# Mutating a nanobody against a DUF4890 domain-containing protein

The starting design was a 126-residue nanobody set against a helical face of a DUF4890 domain-containing protein from Flavobacteriaceae. All structures and effects on binding here are a model's predictions, not measurements.

Target: MKKTISLIAFLVVTITSFAQSKSNWNEGRFERSKVYAEMAAKEFNLTKAQQEELYEMKVQHYEDQYEATQKFNKGEITKEEKKESNKKFGRYFNKLTGKNYKELKPFYDKVNKELAKLK

Starting nanobody: QVQLQESGGGLVMTGGSLRLSCAVSGRTDSIHSVAWFRQAPGKEREFVSGMLVEFDLTYSADSVKDRFTISRDKTKNTVYLQMNSLKPEDTAVYYCAADREGSGPLRSSGEPDAYWGQGTQVTVSS

This is the structural model for those sequences.
């Protein structure tokens, strides 16, 4: 059953029109988060449990960024409030890796380059 | 060594709101995550929403993430679940649970080392 559901979902995504890309929630943030967590785990020698947690937190980070952008554009939150999810994720990632922002910049450059290949 | 006490449950109409509280006491400096679970009659306990408490990073089940918000008061050892736009299918006993580092985010009701509260009943009527 799970294989059949996964196959159907895959086929729907591959044949849907560009106008329906707004409903492709699982390709954007999930694939990007997977790449992010895999690259971080390799670079910083994360355990399996740490990698799985980072994946989940990165998915939520993308979702929070999207929701904050929508609220900001509607005037419902301030610019500082819009940045809050980035600050929270940053503190988490610094502690997870044991690195500060300066030390992480080469990783950010590498991961952003890879993520740009996904779309 | 860690104790959890839920409160704030009750009876509410469809479309209404409730805020649940989870008071965490004991060795709270060792807690990595706190999460809410729920169990409806005849169903298994299921994950609702969780938080990595040091970072205020949250994660929620897809079925509730547009309606439920987990938060905490940094000056208290209390985690909240704000439940809006409640539906009859949200009727359940709600439990908070806490876990220490090393297991990833608390999302499974079967986590063997998690601490659990006693639960608080939420009933959503038509």
């Amino acid at each position: 059953m799970k294989k059949t559901i996964s196959l159907i979902a895959f086929l729907v995504v591959t044949i849907t029109s560009f106008a329906q890309s707004k409903s492709n929630w699982n390709e954007g943030r999930f694939e990007r988060s997977k790449v992010y967590a895999e690259m971080a785990a390799k670079e910083f020698n994360l355990t399996k449990a740490q990698q799985e947690e980072l994946y989940e937190m990165k998915v939520q980070h993308y979702e929070d960024q999207y929701e904050a952008t929508q609220k900001f554009n509607k005037g419902e939150i301030t610019k500082e409030e819009k940045k809050e999810s980035n600050k929270k994720f940053g503190r988490y990632f610094n502690k997870l890796t044991g690195k500060n922002y300066k030390e992480l910049k080469p990783f950010y450059d590498k991961v952003n380059k890879e993520l740009a290949k996904l779309k | 060594q860690v104790q959890l006490q839920e409160s704030g449950g009750g009876l509410v109409m469809t479309g209404g709101s409730l805020r649940l509280s989870c008071a965490v006491s004991g060795r709270t400096d060792s807690i990595h995550s706190v999460a809410w679970f729920r169990q409806a009659p005849g169903k298994e306990r299921e994950f609702v929403s969780g938080m990595l408490v040091e970072f205020d990073l949250t994660y929620s089940a897809d079925s509730v993430k547009d309606r439920f918000t987990i938060s905490r008061d940094k000056t208290k050892n209390t985690v909240y679940l704000q439940m809006n736009s409640l539906k009859p299918e949200d009727t359940a006993v709600y439990y908070c649970a806490a876990d220490r580092e090393g297991s990833g985010p608390l999302r499974s009701s079967g986590e063997p080392d998690a601490y659990w509260g006693q639960g608080t009943q939420v009933t959503v009527s038509s």

CDR2 lay across the target's Met57 and Tyr92, reaching Lys88, Arg91 and Lys95, while CDR1 and CDR3 met its acidic Glu53 and Glu56. Numbering is sequential, not Kabat. Mutations are always in the binder, and "the template" means the best design so far.

## 1. E54Q, D56I, T58I, Y59L

Binder Glu54 formed a salt bridge with target Lys95, Asp56 lay against target Lys88, Thr58 grazed target Gln60, and Tyr59 covered target Met57 and Gln60. With these mutations, much predicted affinity was lost, and no reliable pose emerged. Removing two acids beside lysines may have hurt, but none of the four was isolated here.

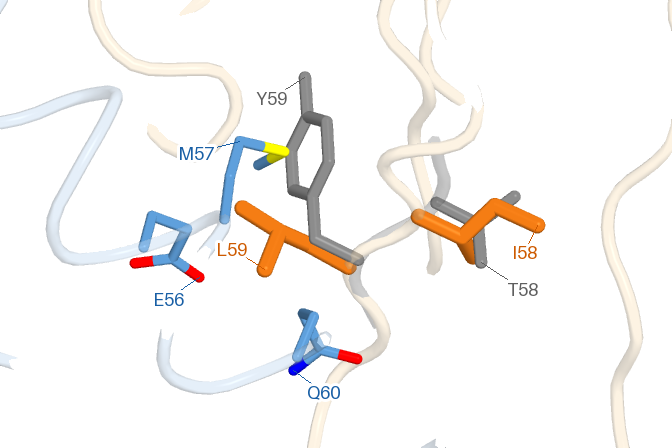
Y59L and T58I overlaid on the template's pose near target Glu56, Met57 and Gln60, with old side chains gray, new ones orange and target residues blue. In every panel, a dashed line is a polar contact in that particular model; the text follows the consensus of the predictions, so the two can differ.

## 2. F55Y, G104P

Phe55 rested on the target's Arg91, Tyr92 and Lys95, and Gly104 brushed its Glu53. The modelled interface was likely worse than the template's. Tyr55 kept the same partners, Pro104 met target Ala49, and binder Arg107 settled against target Glu56. These contacts don't explain the drop, though consecutive prolines may have constrained CDR3.

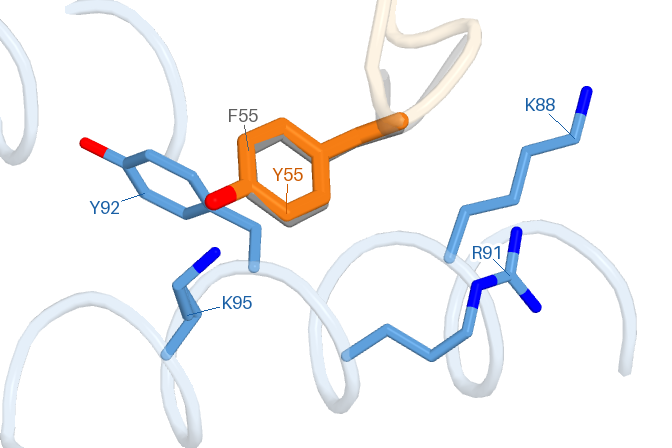
F55Y beside target Lys88, Arg91, Tyr92 and Lys95.

## 3. T58S

Thr58 only skimmed the target's Gln60. T58S was predicted to preserve affinity. Serine made the same faint contact, so the missing methyl probably contributed little.

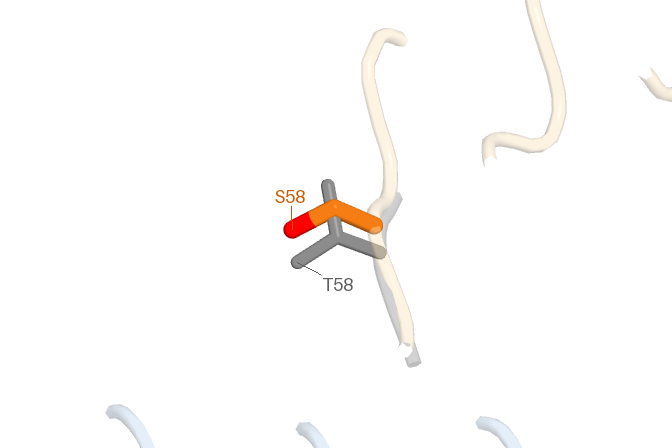
T58S, with no target residue near enough to draw.

## 4. L52V, F55Y

Leu52 sat against the target's Glu53, Met57 and Tyr92, and Phe55 against its Arg91, Tyr92 and Lys95. The pair was predicted to make a far poorer binder, with no dependable placement. Shorter valine may have left a gap, although F55Y, shared with mutant 2, was also suspect.

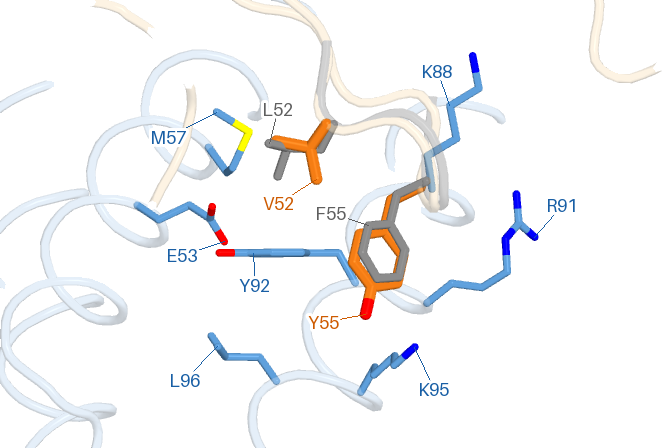
L52V and F55Y overlaid on the template's pose near target Glu53, Met57, Arg91, Tyr92 and Lys95.

## 5. G104H, P105S

Gly104 lightly touched the target's Glu53, and Pro105 leaned on it. In the model, this mutant seemed to bind more strongly, and it became the template. His104 lay against target Ala49, Gln50 and Glu53, hydrogen-bonding to the last, while Ser105 had no consistent partner. Either the new bond or a loop freed of proline could have helped.

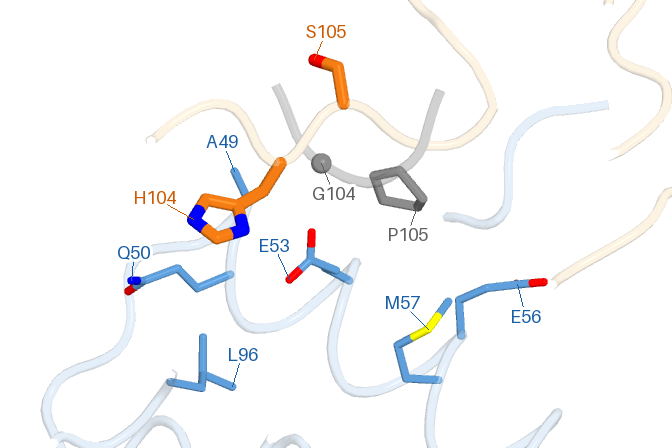
G104H and P105S near target Ala49, Gln50, Glu53 and Glu56.

## 6. H32Y

His32 in CDR1 hydrogen-bonded to the target's Glu53. The calculations indicated that H32Y was neutral toward complex formation, so histidine stayed. Tyrosine kept the bond and added some packing on Glu53, suggesting that either polar ring could serve.

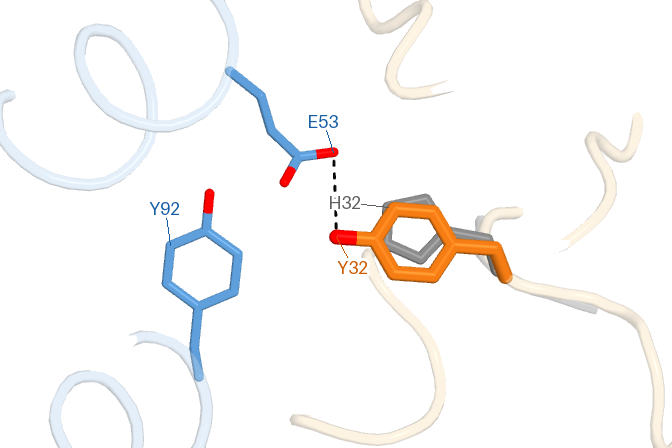
H32Y beside target Glu53 and Tyr92.

## 7. E54G, Y59H, E101Y, H104R

Binder Glu54 and Glu101 both formed salt bridges with target Lys95. Tyr59 lay on the target's Glu56 and Met57, and His104 on its Ala49, Gln50 and Glu53. Predicted affinity fell sharply as a result of these mutations, and the pose became uncertain. Stripping both acids from Lys95 was a plausible cause.

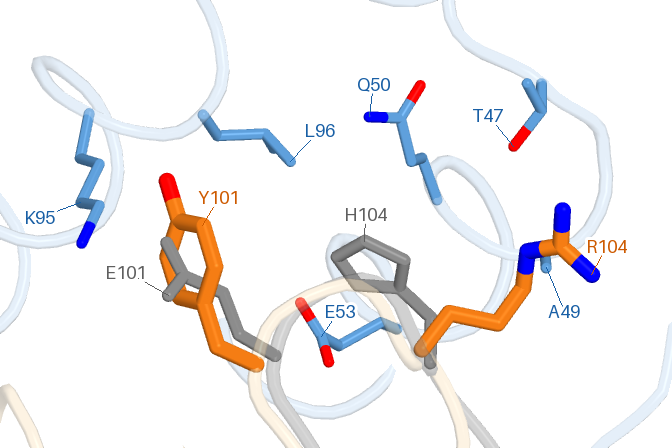
H104R and E101Y overlaid on the template's pose near target Ala49, Gln50, Glu53 and Lys95.

## 8. E54W, D56W, Y59L, L106H

Binder Glu54 paired with target Lys95, Asp56 touched target Lys88, Tyr59 covered target Glu56 and Met57, and Leu106 met target Glu53. The predicted interface was far worse than the template's, without a credible pose. Again acids facing lysines had gone, this time for tryptophans that may also have crowded CDR2.

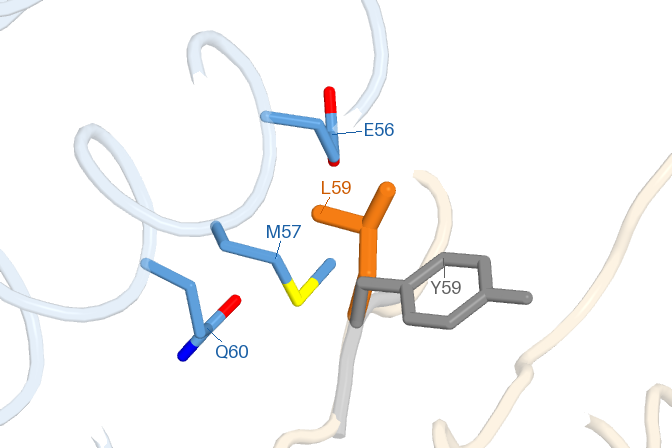
Y59L overlaid on the template's pose near target Glu56, Met57 and Gln60.

## 9. Y59L

Tyr59 rested on the target's Glu56 and Met57. Y59L was computed to enhance affinity and was carried forward. Leucine kept both partners and added target Gln60, perhaps fitting the flexible methionine better than a flat ring did.

CDR3 contacts changed too. Ser105 now touched target Glu52 and Glu53 and hydrogen-bonded to target Glu56. His104 lost its bond to Glu53 and its packing on Ala49, and Arg107 its salt bridge with Glu56. In hindsight, the other mutations probably sank mutants 1 and 8.

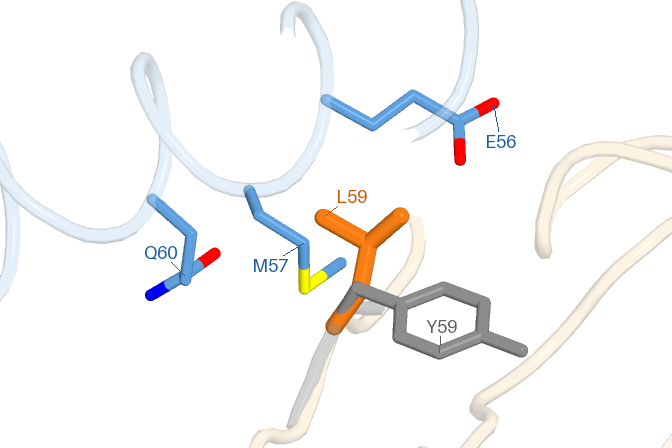
Y59L beside target Glu56, Met57 and Gln60.

## 10. D56E

Binder Asp56 by now only grazed the target's Lys88. D56E was predicted to be on par with the template and was not kept. Glutamate retained the charge and the marginal contact, so its extra length apparently bought nothing.

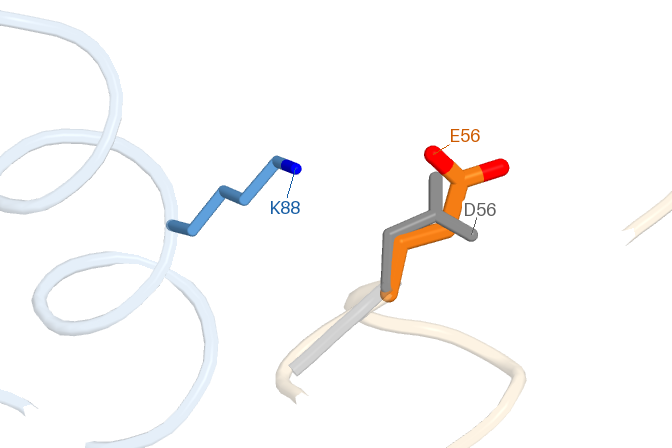
D56E near target Lys88.

## 11. I31V, D56E, D99A, H104G

Binder Ile31 and Asp99 had no lasting target contact. Asp56 brushed the target's Lys88, and His104 its Ala49 and Glu53. This mutant appeared to bind more strongly in the model and became the template.

Val31 and Ala99 stayed off the interface, and positions 56 and 104 remained marginal. Leu106 gained packing on target Met57, while Ser105 stopped resting on target Glu52 and Glu53. CDR3 may have settled better, but no single mutation could be credited, and D56E alone had been neutral. The return to glycine showed that His104 was dispensable here.

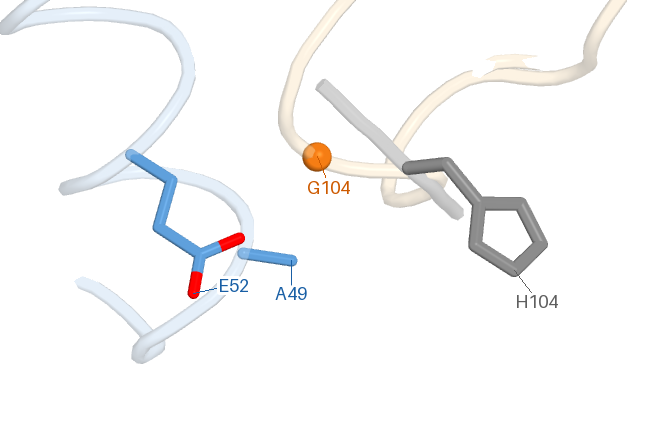
H104G near target Ala49 and Glu52.

## 12. R107L

Arg107 lay against the target's Glu56. The calculations indicated that R107L strongly disfavored complex formation. The nanobody shifted, leaving Leu107 barely reaching target Ala49 and Glu53. Binder Phe55 lost a backbone hydrogen bond to target Arg91, Leu57 came off target Phe89, and Leu59 off target Met57. A long, positive side chain beside this acidic patch probably steadied the whole pose, even without a salt bridge.

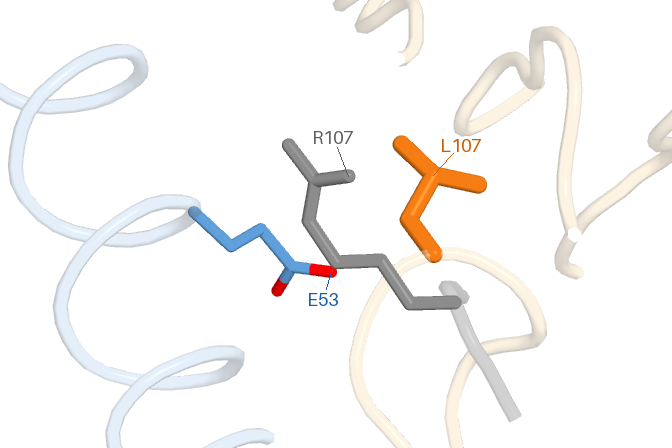
R107L near target Glu53, with the template laid onto the new pose.

## 13. L106V

Leu106 touched the target's Met57 and hydrogen-bonded through its backbone to the target's Glu56. With L106V, predicted affinity was neither gained nor lost, and leucine stayed. Valine kept both interactions, suggesting that a smaller aliphatic side chain was enough.

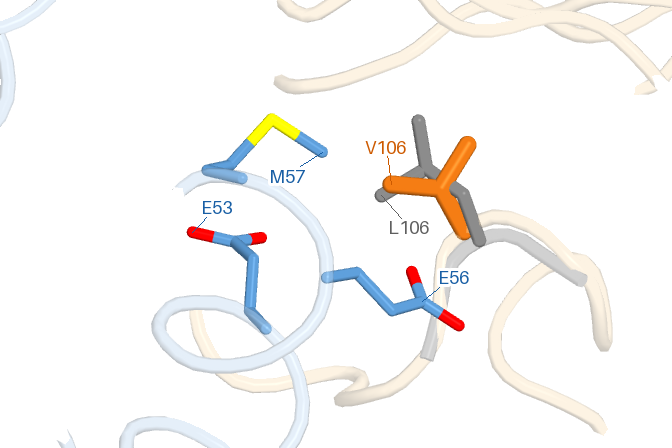
L106V beside target Glu53, Glu56 and Met57.

## 14. L57P, G102E, S105H, R107Y

Binder Leu57 nestled among the target's Met57, Lys88, Phe89 and Tyr92, and Gly102 skimmed its Ala49. Ser105 hydrogen-bonded to target Glu56, which Arg107 also touched. The modelled interface was far worse, and no trustworthy pose was found. Proline may have distorted CDR2, while losing arginine and adding an acid likely suited the glutamate patch poorly.

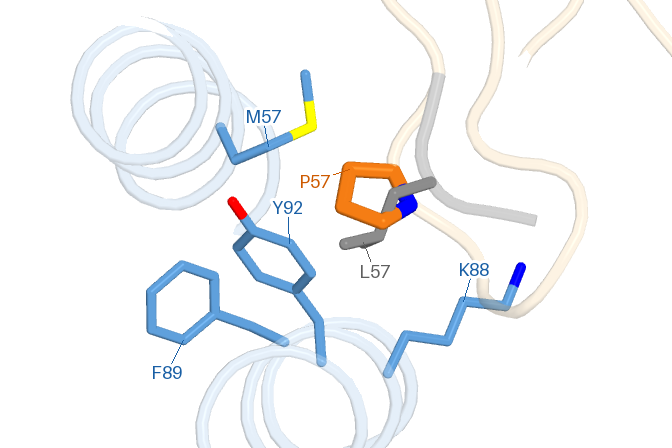
L57P overlaid on the template's pose near target Met57, Lys88, Phe89 and Tyr92.

## 15. F55W, L57F, G102T, L106V

Phe55 lay on the target's Arg91, Tyr92 and Lys95, with a backbone bond to Arg91, and Leu57 on its Met57, Lys88, Phe89 and Tyr92. Gly102 grazed target Ala49, and Leu106 engaged target Glu56 and Met57. This combination was predicted to lower affinity greatly.

Both larger rings kept their packing partners, and Thr102 leaned on target Ala49 and hydrogen-bonded to target Glu53. However, Trp55 lacked the backbone bond, and Val106 lost target Met57, which it had held in mutant 13. Extra bulk may have pried the surfaces slightly apart.

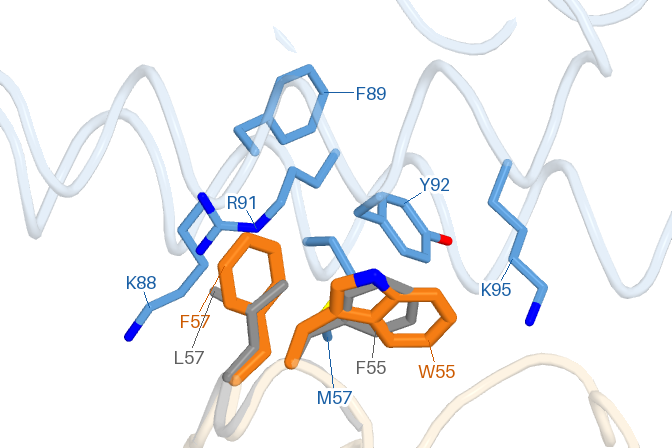
L57F and F55W near target Met57, Phe89, Arg91 and Tyr92, with the template laid onto the new pose.

## The best design and what the target wants

Mutant 11 was the best overall, confidently modelled and predicted to bind far better than the start. It carried I31V, D56E, Y59L, D99A and P105S.

Final nanobody: QVQLQESGGGLVMTGGSLRLSCAVSGRTDSVHSVAWFRQAPGKEREFVSGMLVEFELTLSADSVKDRFTISRDKTKNTVYLQMNSLKPEDTAVYYCAAAREGSGSLRSSGEPDAYWGQGTQVTVSS

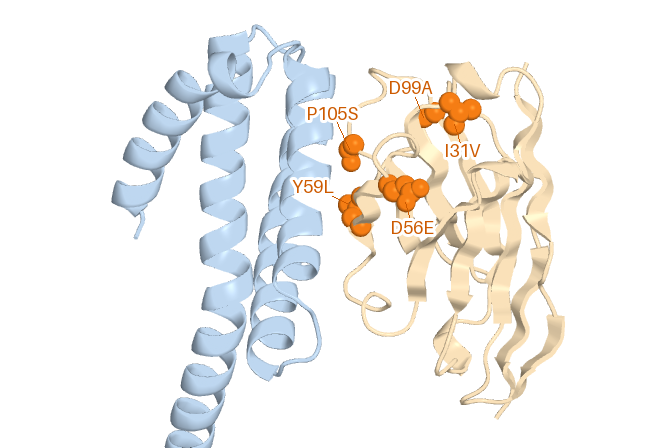
The final complex, with the target pale blue, the binder pale orange and side chains differing from the start as orange spheres.

The predictions favored a hydrophobic CDR2 center: Leu52, Phe55, Leu57 and Leu59, spread over the target's Met57, Phe89 and Tyr92. Leucine beat tyrosine at 59, and every mutant altering 52, 55 or 57 fared worse, though always alongside other changes.

Around that center, they favored complementary charges and hydrogen bonds. Binder Glu54 paired with target Lys95, binder Lys65 with target Glu63, and histidine or tyrosine at 32 with target Glu53. The target's Glu56 was met by binder Ser105, Arg107 and the backbone of residue 106, where leucine or valine served. Conservative swaps at binder positions 56 and 58 mattered little.

The clearest thing to avoid was replacing Arg107 with leucine. On weaker evidence from combined mutations, the predictions also argued against removing the acids facing Lys95, enlarging the CDR2 center, or putting proline at 57 or 104.